# An antibody Fv against the RNA-binding protein KhpA

The target was the RNA-binding protein KhpA from the Parcubacteria group, possibly a single domain of it.

Target sequence: MATEEQKFLEGLIKRLVNKPDKVKISRTVNEKGVLLTVKVDPEDVGILIGKQGRHIKEIRQLVRLIGLKNKAFVSVRLEQPVQP

Starting Fv, numbered sequentially along each chain: VH: QVQLVQSGAEVKKPGSSVKVSCKASGGDANLNEAGWVRQAPGQGLEWVGSVSLSLSETNYARKFQGRVTITADKSSNIAYMELTSLRFEDTAVYYCARLRLVVEVGPHRKVYFTMEVWGQGTTVTVSS VL: QSALTQPPSASGSPGQSVTISCTGTYNDNGQLDYVSWYQQHAGKVPKLMIFENSKRPSGVPDRFSGSKSGNTASLTVSGLQAEDEADYYCSSTDTSTRRIVFGGGTKLTVL

Backbone model:
């Protein structure tokens, strides 16, 4: 079941990238807290990171605020696909 | 499936420069993240440096700082490594690799690279 | 100065298990993490065997497994076969510099 922070992140990412149909988001809980993993087309990675990482930091802060009710540590992970 | 093809072997004199190219072809042929690793005869793998177009960064191993320039051309999917002021100890096989990038942002931003695909290697020999 | 230490050699007989260690520290007294392992047969290019401590790329046999505890990562090769004879390198990214670091390599011999 997708959580509020996951739904928000997916909606936001799809509006920011050039290939929204390639966006996949998953959620895991680990020792560091909640991890939201974002997979996008390789050409969209730089758009989400932004200069000096400003965009990805802002995105994470917004996602954290959405999920704040449970005071979980939320991390956002952006990864390129693994080659077969 | 992506393949990386490097330029041919080079024989150079001490004090000169070498520029090695690495072209991605096949499947998803991007080189948005490219790294260079060398291996001297009988030795292990040694990191030279990288370029990341996604991060708008280059990173060079300390021993190569000031002597190496690594670039990538997004439109052609070619990465280059130029090493200047060559010495005898620079004799090695130079591999390019496509790097898989992971960026994880929590309280701090962390960046991880994995060499997912390797080129065939380019032998650079420095001799008089 | 390598930040990652591996034994220079390891050996086992066919069918046995061998574990290769990779120990290090880097940046800010942080723990070793996101370790990759590469296999290199003599005269060949390296091949990615394990990434993110324990994940296998498609096509890598499941007898290759990776793990991490504290500042030590391990590559375990079970059901050892003659073709596993190769050099094995661990690698990690120094998060403070974003430079990649390799271990010194381990020559695995199949007896």

Nothing was measured experimentally; all structures and effects on binding are computational predictions.

## CDR-H3 and the target's C-terminal stretch

The first step combined heavy-chain E116Q in CDR-H3 with light-chain S58N in CDR-L2. Against the starting design, this variant won on predicted affinity. Glu116 had packed against the target's Gln83; Gln116 also reached Val82 and hydrogen-bonded to the Gln83 backbone. Unlike a carboxylate, an amide can donate a hydrogen bond, which may have helped. Light-chain position 58 lost a marginal contact with the target's Pro84. Neither mutation was tested alone, and both were carried forward.

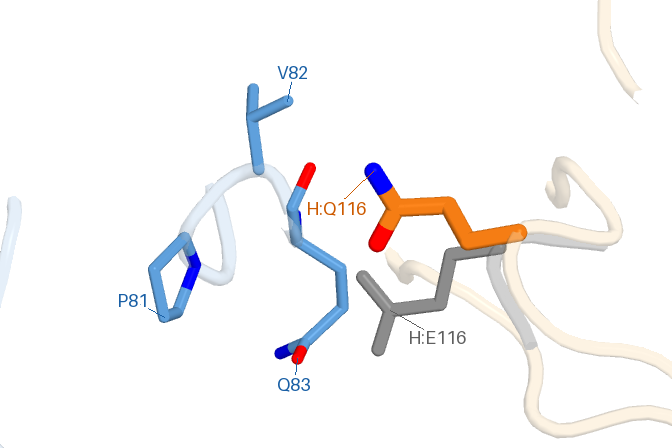
Heavy-chain E116Q beside the target's Pro81, Val82 and Gln83, with the old side chain in gray, the new one in orange and target residues in blue. These views use one predicted model apiece and draw its polar contacts as dashes; the description keeps to bonds found in a majority of the models.

Heavy-chain V102L, in CDR-H3, likely disfavored complex formation and was dropped. Valine had rested on the target's Arg77 and Glu79, whereas leucine touched only Arg77, and heavy-chain Arg100 packed on Glu79 instead. Valine's compact, β-branched shape may better suit a segment lying along a target strand.

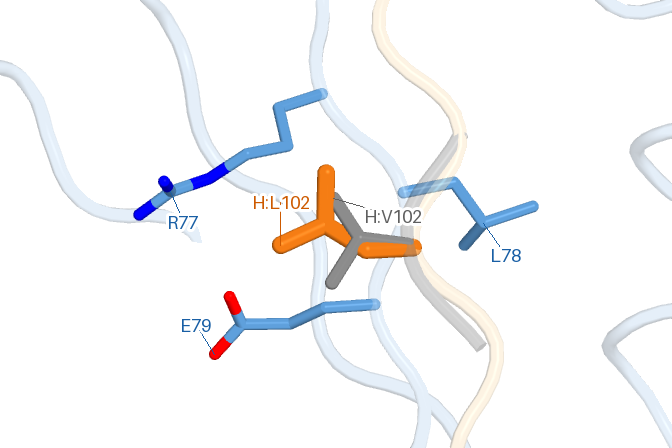
Heavy-chain V102L with the target's Arg77, Leu78 and Glu79.

With heavy-chain R100Q and E104D, both in CDR-H3, predicted binding worsened sharply, and neither was kept. Gln100 retained arginine's contacts with the target's Gln80 and Val82 but could not form its salt bridge to Glu79. Asp104 formed a salt bridge with the target's Arg77, where Glu104 had only packed, but light-chain Glu52 lost its own bridge to that residue. One ion pair was thus exchanged and another forfeited, which may account for the decline.

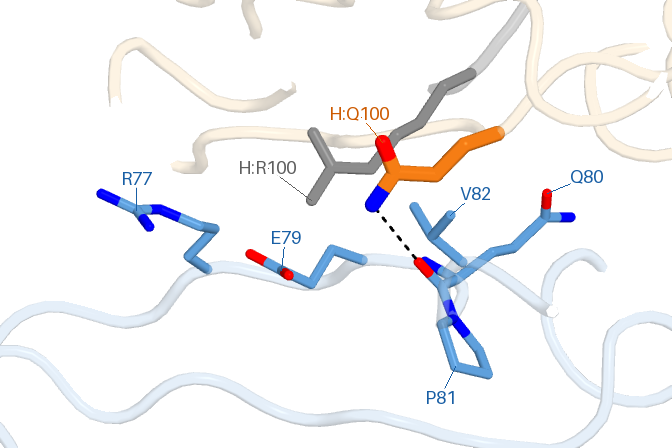
Heavy-chain R100Q with the target's Arg77 and Glu79 to Val82.

The heavy-chain L101D variant lost heavily on predicted affinity against the best design so far and was discarded. Leu101, in CDR-H3, had packed against the target's Gln80 and hydrogen-bonded to it through the backbone. With aspartate, no reliable complex could be modelled. A carboxylate is costly to strip of water and may have been unsuited to a site near the target's nonpolar Val45 and Ile49.

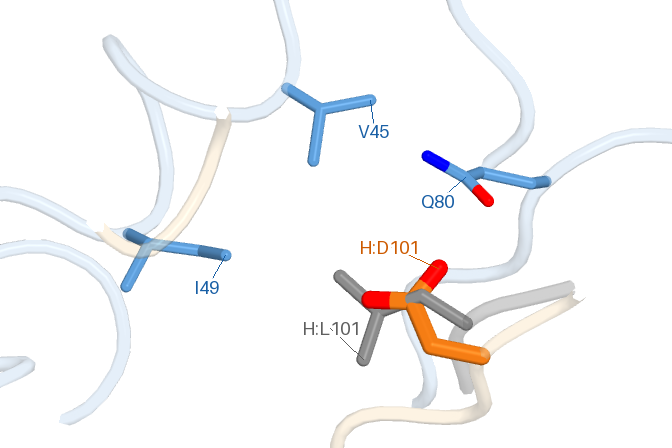
Heavy-chain L101D, laid onto the earlier design's pose, with the target's Val45, Ile49 and Gln80.

## The paired strands and their flanks

Heavy-chain L55F in CDR-H2, together with V103H in CDR-H3, likely disfavored complex formation, and the pair was set aside. Phe55 kept leucine's contact with the target's Ile49, extended to Gln52 and Gly53, and gained a backbone hydrogen bond with Gln52. His103 preserved valine's backbone pairing with the target's Leu78, while heavy-chain Gln116 lost touch with Val82. These contacts did not clearly explain the result, although either ring may have been too bulky.

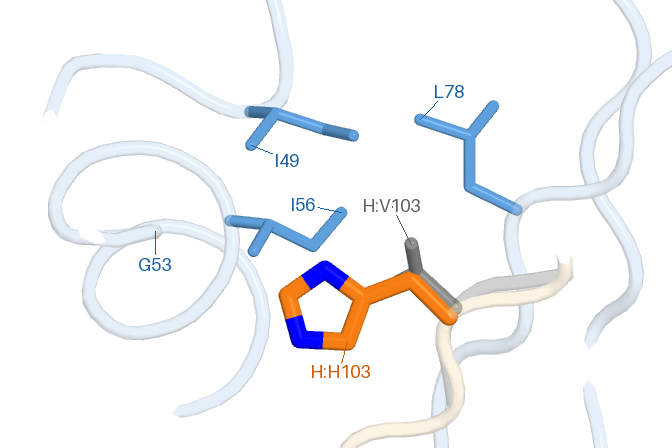
Heavy-chain V103H with the target's Ile49, Gly53, Ile56 and Leu78.

Predicted binding held with heavy-chain E104Y, so the glutamate stayed. Tyrosine gave up packing on the target's Arg77 to lie against Leu35 and Ser75, hydrogen-bonding to the latter, and heavy-chain Gln116 again left Val82. Position 104 appeared able to trade one set of neighbours for another at little cost.

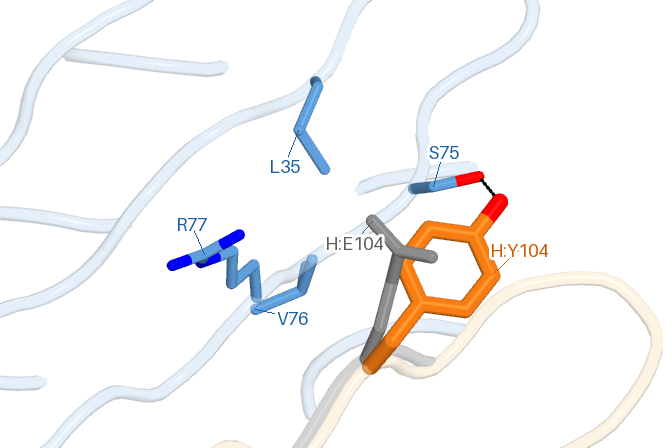
Heavy-chain E104Y with the target's Leu35, Ser75, Val76 and Arg77.

The variant carrying heavy-chain L55I and light-chain K55I, in CDR-H2 and CDR-L2, tied with the best design so far on predicted affinity and was not adopted. Heavy-chain Ile55 packed on the target's Ile49 as leucine had, now joined by heavy-chain Val103. The light-chain mutation removed a positive charge near the target's Arg77 without supplying a stable contact. Any relief of repulsion brought no net benefit in this pairing.

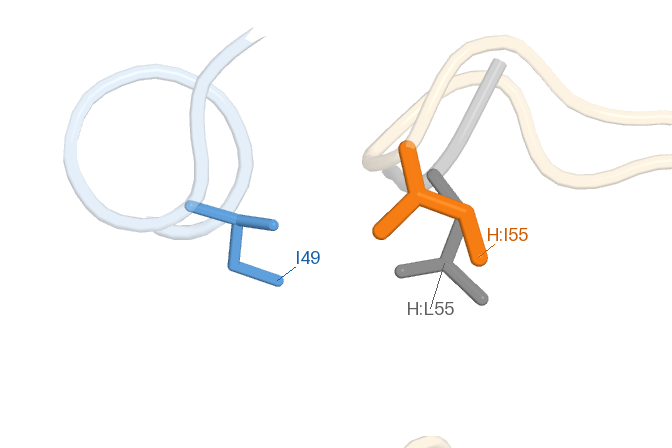
Heavy-chain L55I with the target's Ile49.

Heavy-chain R98K in CDR-H3, combined with V102L, likely disfavored complex formation, and both were dropped. Lys98 packed on the target's Gln83, which arginine had only grazed. This time Leu102 kept contact with both Arg77 and Glu79 of the target, so lost packing could not explain the decline. Since V102L had also fared worse alone, it was the more plausible cause.

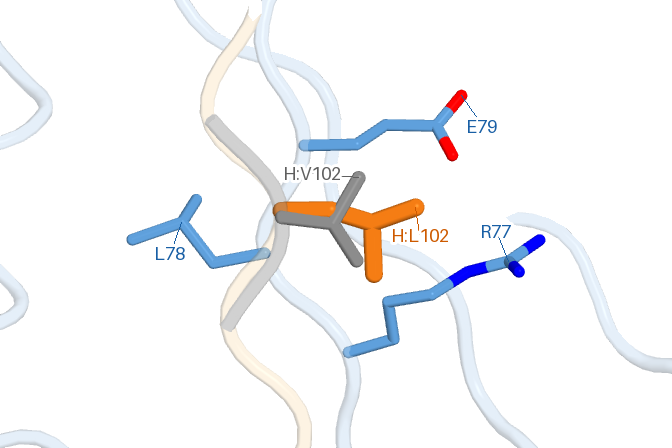
Heavy-chain V102L with the target's Arg77, Leu78 and Glu79.

## CDR-H1 and the surroundings of the target's Gln80

With heavy-chain N32F in CDR-H1 and L101Y in CDR-H3, predicted binding worsened greatly, and the pair was rejected. Phe32 packed on the target's Pro42, which asparagine had scarcely reached. Tyr101 maintained leucine's contacts with the target's Gln80, but heavy-chain Arg100 lost its hydrogen bond to the Gln80 backbone and its packing on Gln80 and Val82. The added aromatic bulk may have displaced this arginine, though the two mutations could not be separated.

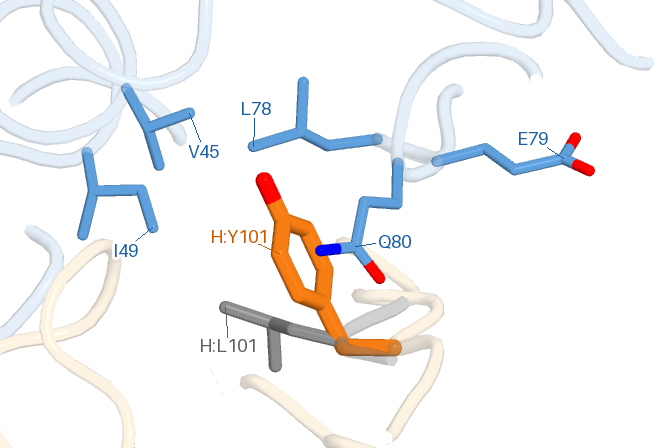
Heavy-chain L101Y with the target's Val45, Ile49, Leu78, Glu79 and Gln80.

Against the best design so far, the heavy-chain N32L variant won on predicted affinity and was carried forward. Asn32 had only brushed the target's Pro42 and Glu43, whereas leucine packed against both. A nonpolar side chain of similar size probably made a better partner for the proline ring and the aliphatic part of the glutamate.

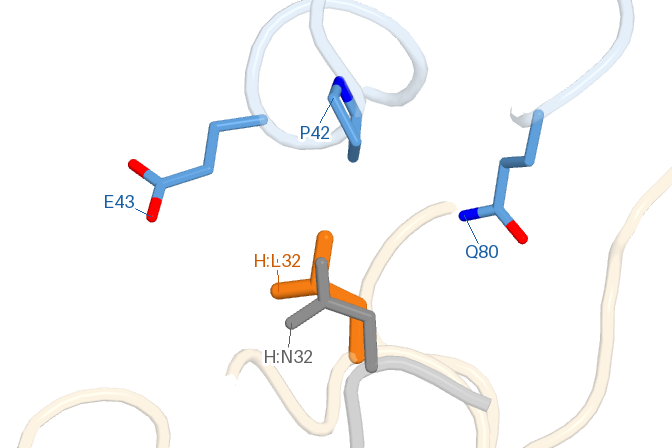
Heavy-chain N32L with the target's Pro42, Glu43 and Gln80.

Heavy-chain E33N, at the next position in CDR-H1, likely disfavored complex formation and was not retained. Glu33 had packed against the target's Gln80 and hydrogen-bonded to it; asparagine, shorter by one carbon, hardly reached it. Heavy-chain Arg100 also lost its packing on Gln80, and heavy-chain Arg98 lost a hydrogen bond to the target's Gln83. The glutamate therefore seemed to support a wider network of contacts.

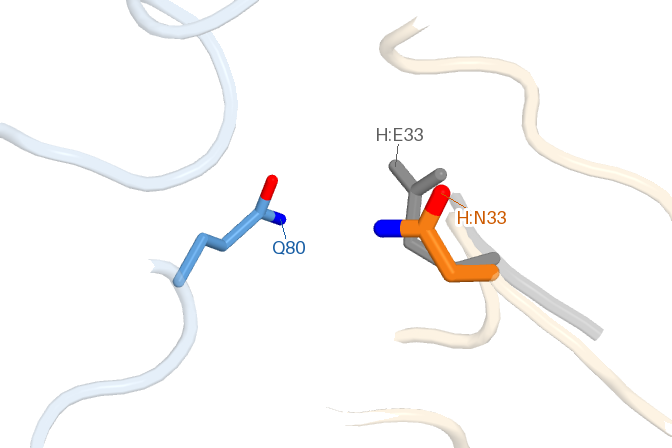
Heavy-chain E33N with the target's Gln80.

Predicted binding held with heavy-chain L99F, in CDR-H3, and leucine remained. Both side chains made only glancing contact with the target's Gln80, which probably explained the tolerance. New packing of heavy-chain Ser54 on the target's Val45, and of heavy-chain Arg100 on Glu79, gave no evident advantage.

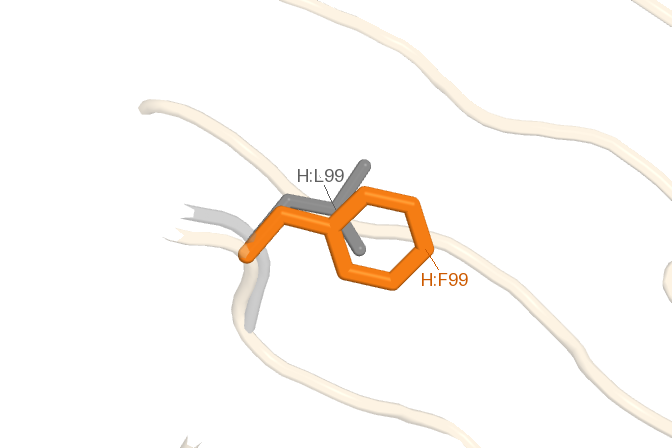
Heavy-chain L99F, with no target residue close enough to be drawn.

The heavy-chain R100N variant lost on predicted affinity against the best design so far and was discarded. Asparagine merely skirted the target's Gln80, Pro81 and Val82, giving up the salt bridge to Glu79, the hydrogen bond to the Gln80 backbone and the packing. Taken with the earlier glutamine variant, this suggested that arginine's length and charge were worth its proximity to the target's like-charged Arg77.

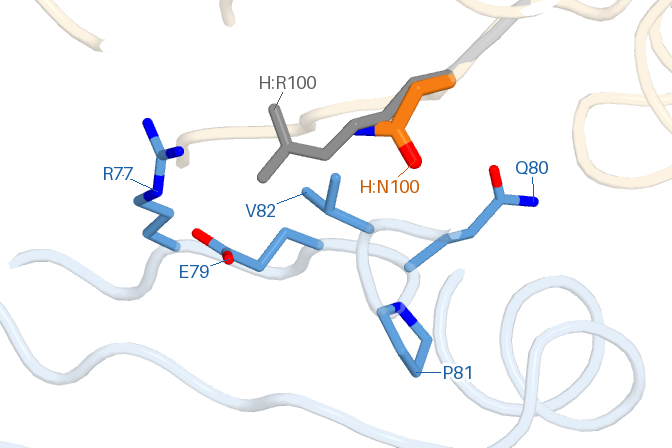
Heavy-chain R100N with the target's Arg77 and Glu79 to Val82.

Heavy-chain N30L and E33M, both in CDR-H1, likely disfavored complex formation and were dropped. Leu30 lost asparagine's faint contact with the target's Pro42, and Met33 made no lasting contact in place of the hydrogen bond to Gln80. Heavy-chain Arg100 shifted from the target's Gln80 to Pro81, and heavy-chain Arg98 again lost its bond to Gln83. The resemblance to E33N implicated the missing glutamate, without clearing Leu30.

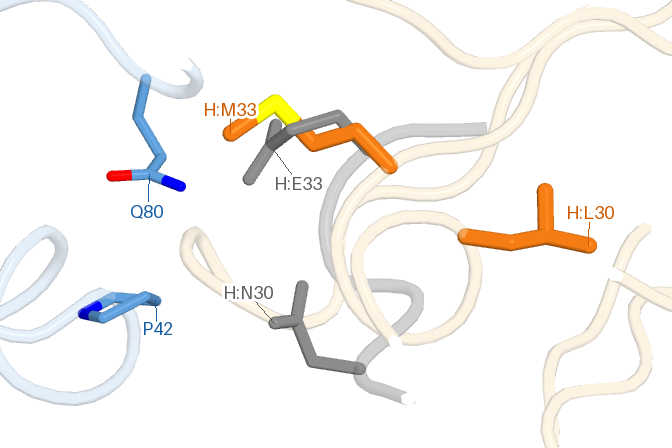
Heavy-chain E33M and N30L with the target's Pro42 and Gln80.

## The target's helices and the loops facing them

Predicted binding improved with heavy-chain N30H in CDR-H1 and V105Q in CDR-H3, and both were carried forward. His30 packed on the target's Pro42, a plausible ring-against-ring fit that asparagine could not offer. Gln105 kept valine's packing on the target's Ile56 and Arg60 and its backbone pairing with Val76, and also touched Lys57. Heavy-chain Arg109 gained a hydrogen bond to the backbone of the target's Gln52. This step alone could not apportion the gain.

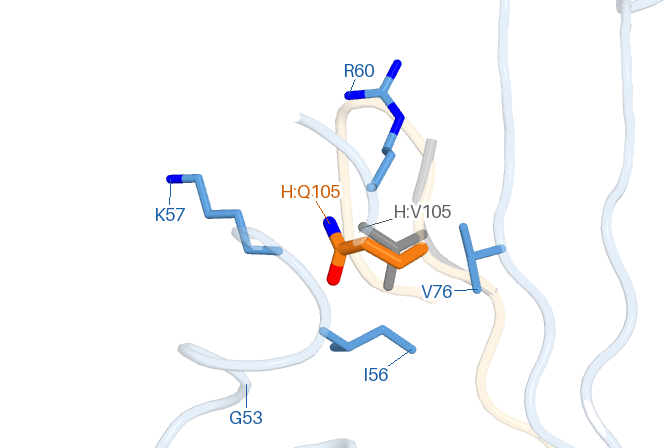
Heavy-chain V105Q with the target's Gly53, Ile56, Lys57, Arg60 and Val76.

The variant with heavy-chain L99G and R100D lost by a wide margin on predicted affinity against the best design so far and was rejected. No dependable bound arrangement was obtained. Aspartate put a negative charge where arginine had paired with the target's Glu79, so repulsion was a reasonable inference. Leu99 had been peripheral to the interface, but glycine there may also have loosened the base of CDR-H3.

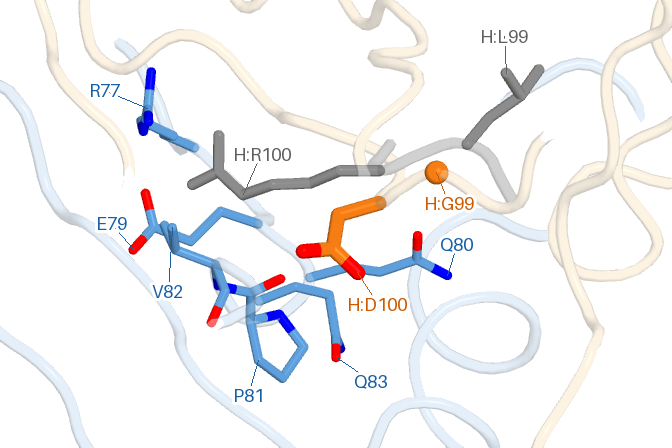
Heavy-chain R100D and L99G, laid onto the earlier design's pose, with the target's Arg77 and Glu79 to Gln83.

Heavy-chain S54Q, in CDR-H2, likely disfavored complex formation strongly and was discarded. Ser54 had sat lightly among the target's Pro42, Val45, Gly46, Ile49 and Gln80. Glutamine hydrogen-bonded to the backbone of Pro42, Val45 and Gly46 and packed on the latter two. However, heavy-chain Arg109 and Gln116 lost their bonds to the target's Gln52 and Gln83, and heavy-chain Glu33 no longer packed on Gln80. The larger side chain may have wedged the partners apart, gaining local contacts at the expense of distant ones.

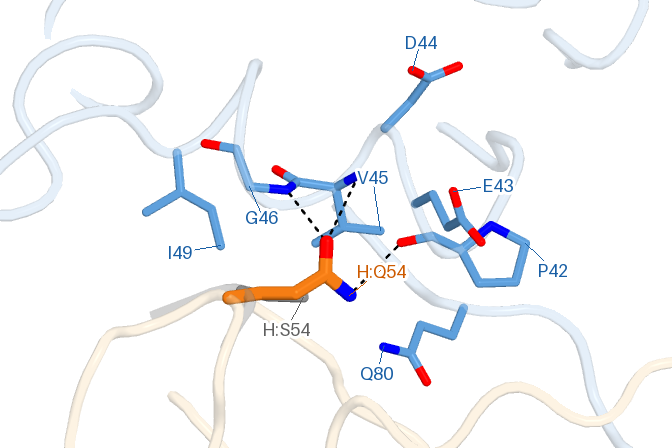
Heavy-chain S54Q with the target's Pro42 to Gly46, Ile49 and Gln80.

With the heavy-chain reversion Q105V and the mutation R109M, both in CDR-H3, predicted binding held, and neither was adopted. Val105 made the same contacts as glutamine, including that with the target's Lys57. Met109 lost arginine's hydrogen bond to the target's Gln52 backbone but stayed on Gly53 and added packing on Lys57. Unless their effects cancelled, neither Gln105 nor Arg109 was essential, which hinted that His30 had contributed to the earlier gain.

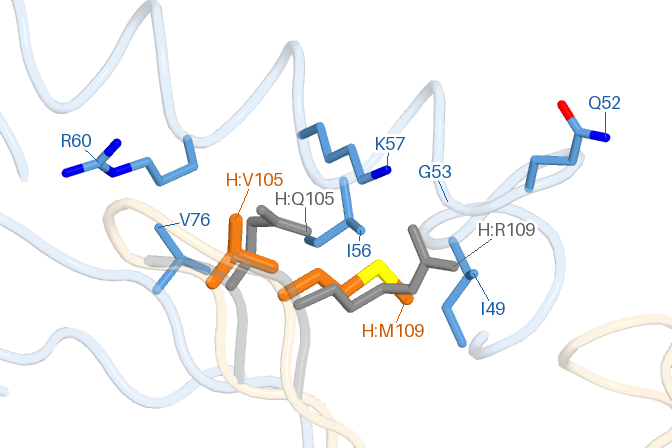
Heavy-chain Q105V and R109M with the target's Ile49, Gln52, Gly53, Ile56, Lys57, Arg60 and Val76.

## The interface as a whole

The best design overall carried heavy-chain N30H, N32L, V105Q and E116Q and light-chain S58N. It was predicted to bind far better than the starting Fv, and its interface was modelled with confidence.

Final sequence: VH: QVQLVQSGAEVKKPGSSVKVSCKASGGDAHLLEAGWVRQAPGQGLEWVGSVSLSLSETNYARKFQGRVTITADKSSNIAYMELTSLRFEDTAVYYCARLRLVVEQGPHRKVYFTMQVWGQGTTVTVSS VL: QSALTQPPSASGSPGQSVTISCTGTYNDNGQLDYVSWYQQHAGKVPKLMIFENSKRPNGVPDRFSGSKSGNTASLTVSGLQAEDEADYYCSSTDTSTRRIVFGGGTKLTVL

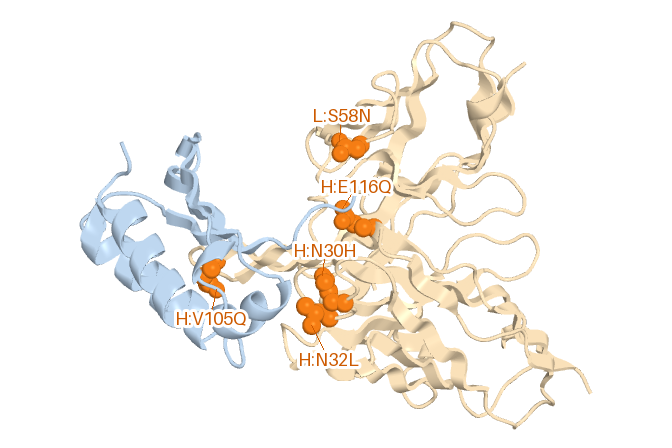
The final complex, with the target in pale blue, the binder in pale orange and the side chains that differ from the start as orange spheres.

The predictions favored a binder whose CDR-H3 paired along the target's strand, with heavy-chain positions 101, 103 and 105 making backbone hydrogen bonds to Gln80, Leu78 and Val76. Aliphatic side chains of modest size suited this segment, namely Leu101, Val102 and Val103, while position 105 accepted glutamine or valine. Beside it, the models preferred the long, positive heavy-chain Arg100 for the target's Glu79, and heavy-chain Glu33 as a hydrogen-bond partner for Gln80.

The predicted gains arose at the margins. Heavy-chain Leu32 suited the target's Pro42 and Glu43, while His30 against Pro42 and Gln116 against Val82 and Gln83 each belonged to a successful pair of mutations. Heavy-chain positions 99, 104 and 109 appeared more permissive, and heavy-chain position 55 accepted leucine or isoleucine against the target's Ile49.

The predictions argued against aspartate at heavy-chain positions 100 or 101, the loss of Arg100 or Glu33, leucine at 102, and glutamine in place of the small Ser54. Rings at 101 and 103 were also suspect, although they were tried only alongside other mutations. New local contacts were a poor guide to predicted affinity when they came at the cost of the existing network around the target's Glu79 to Gln83.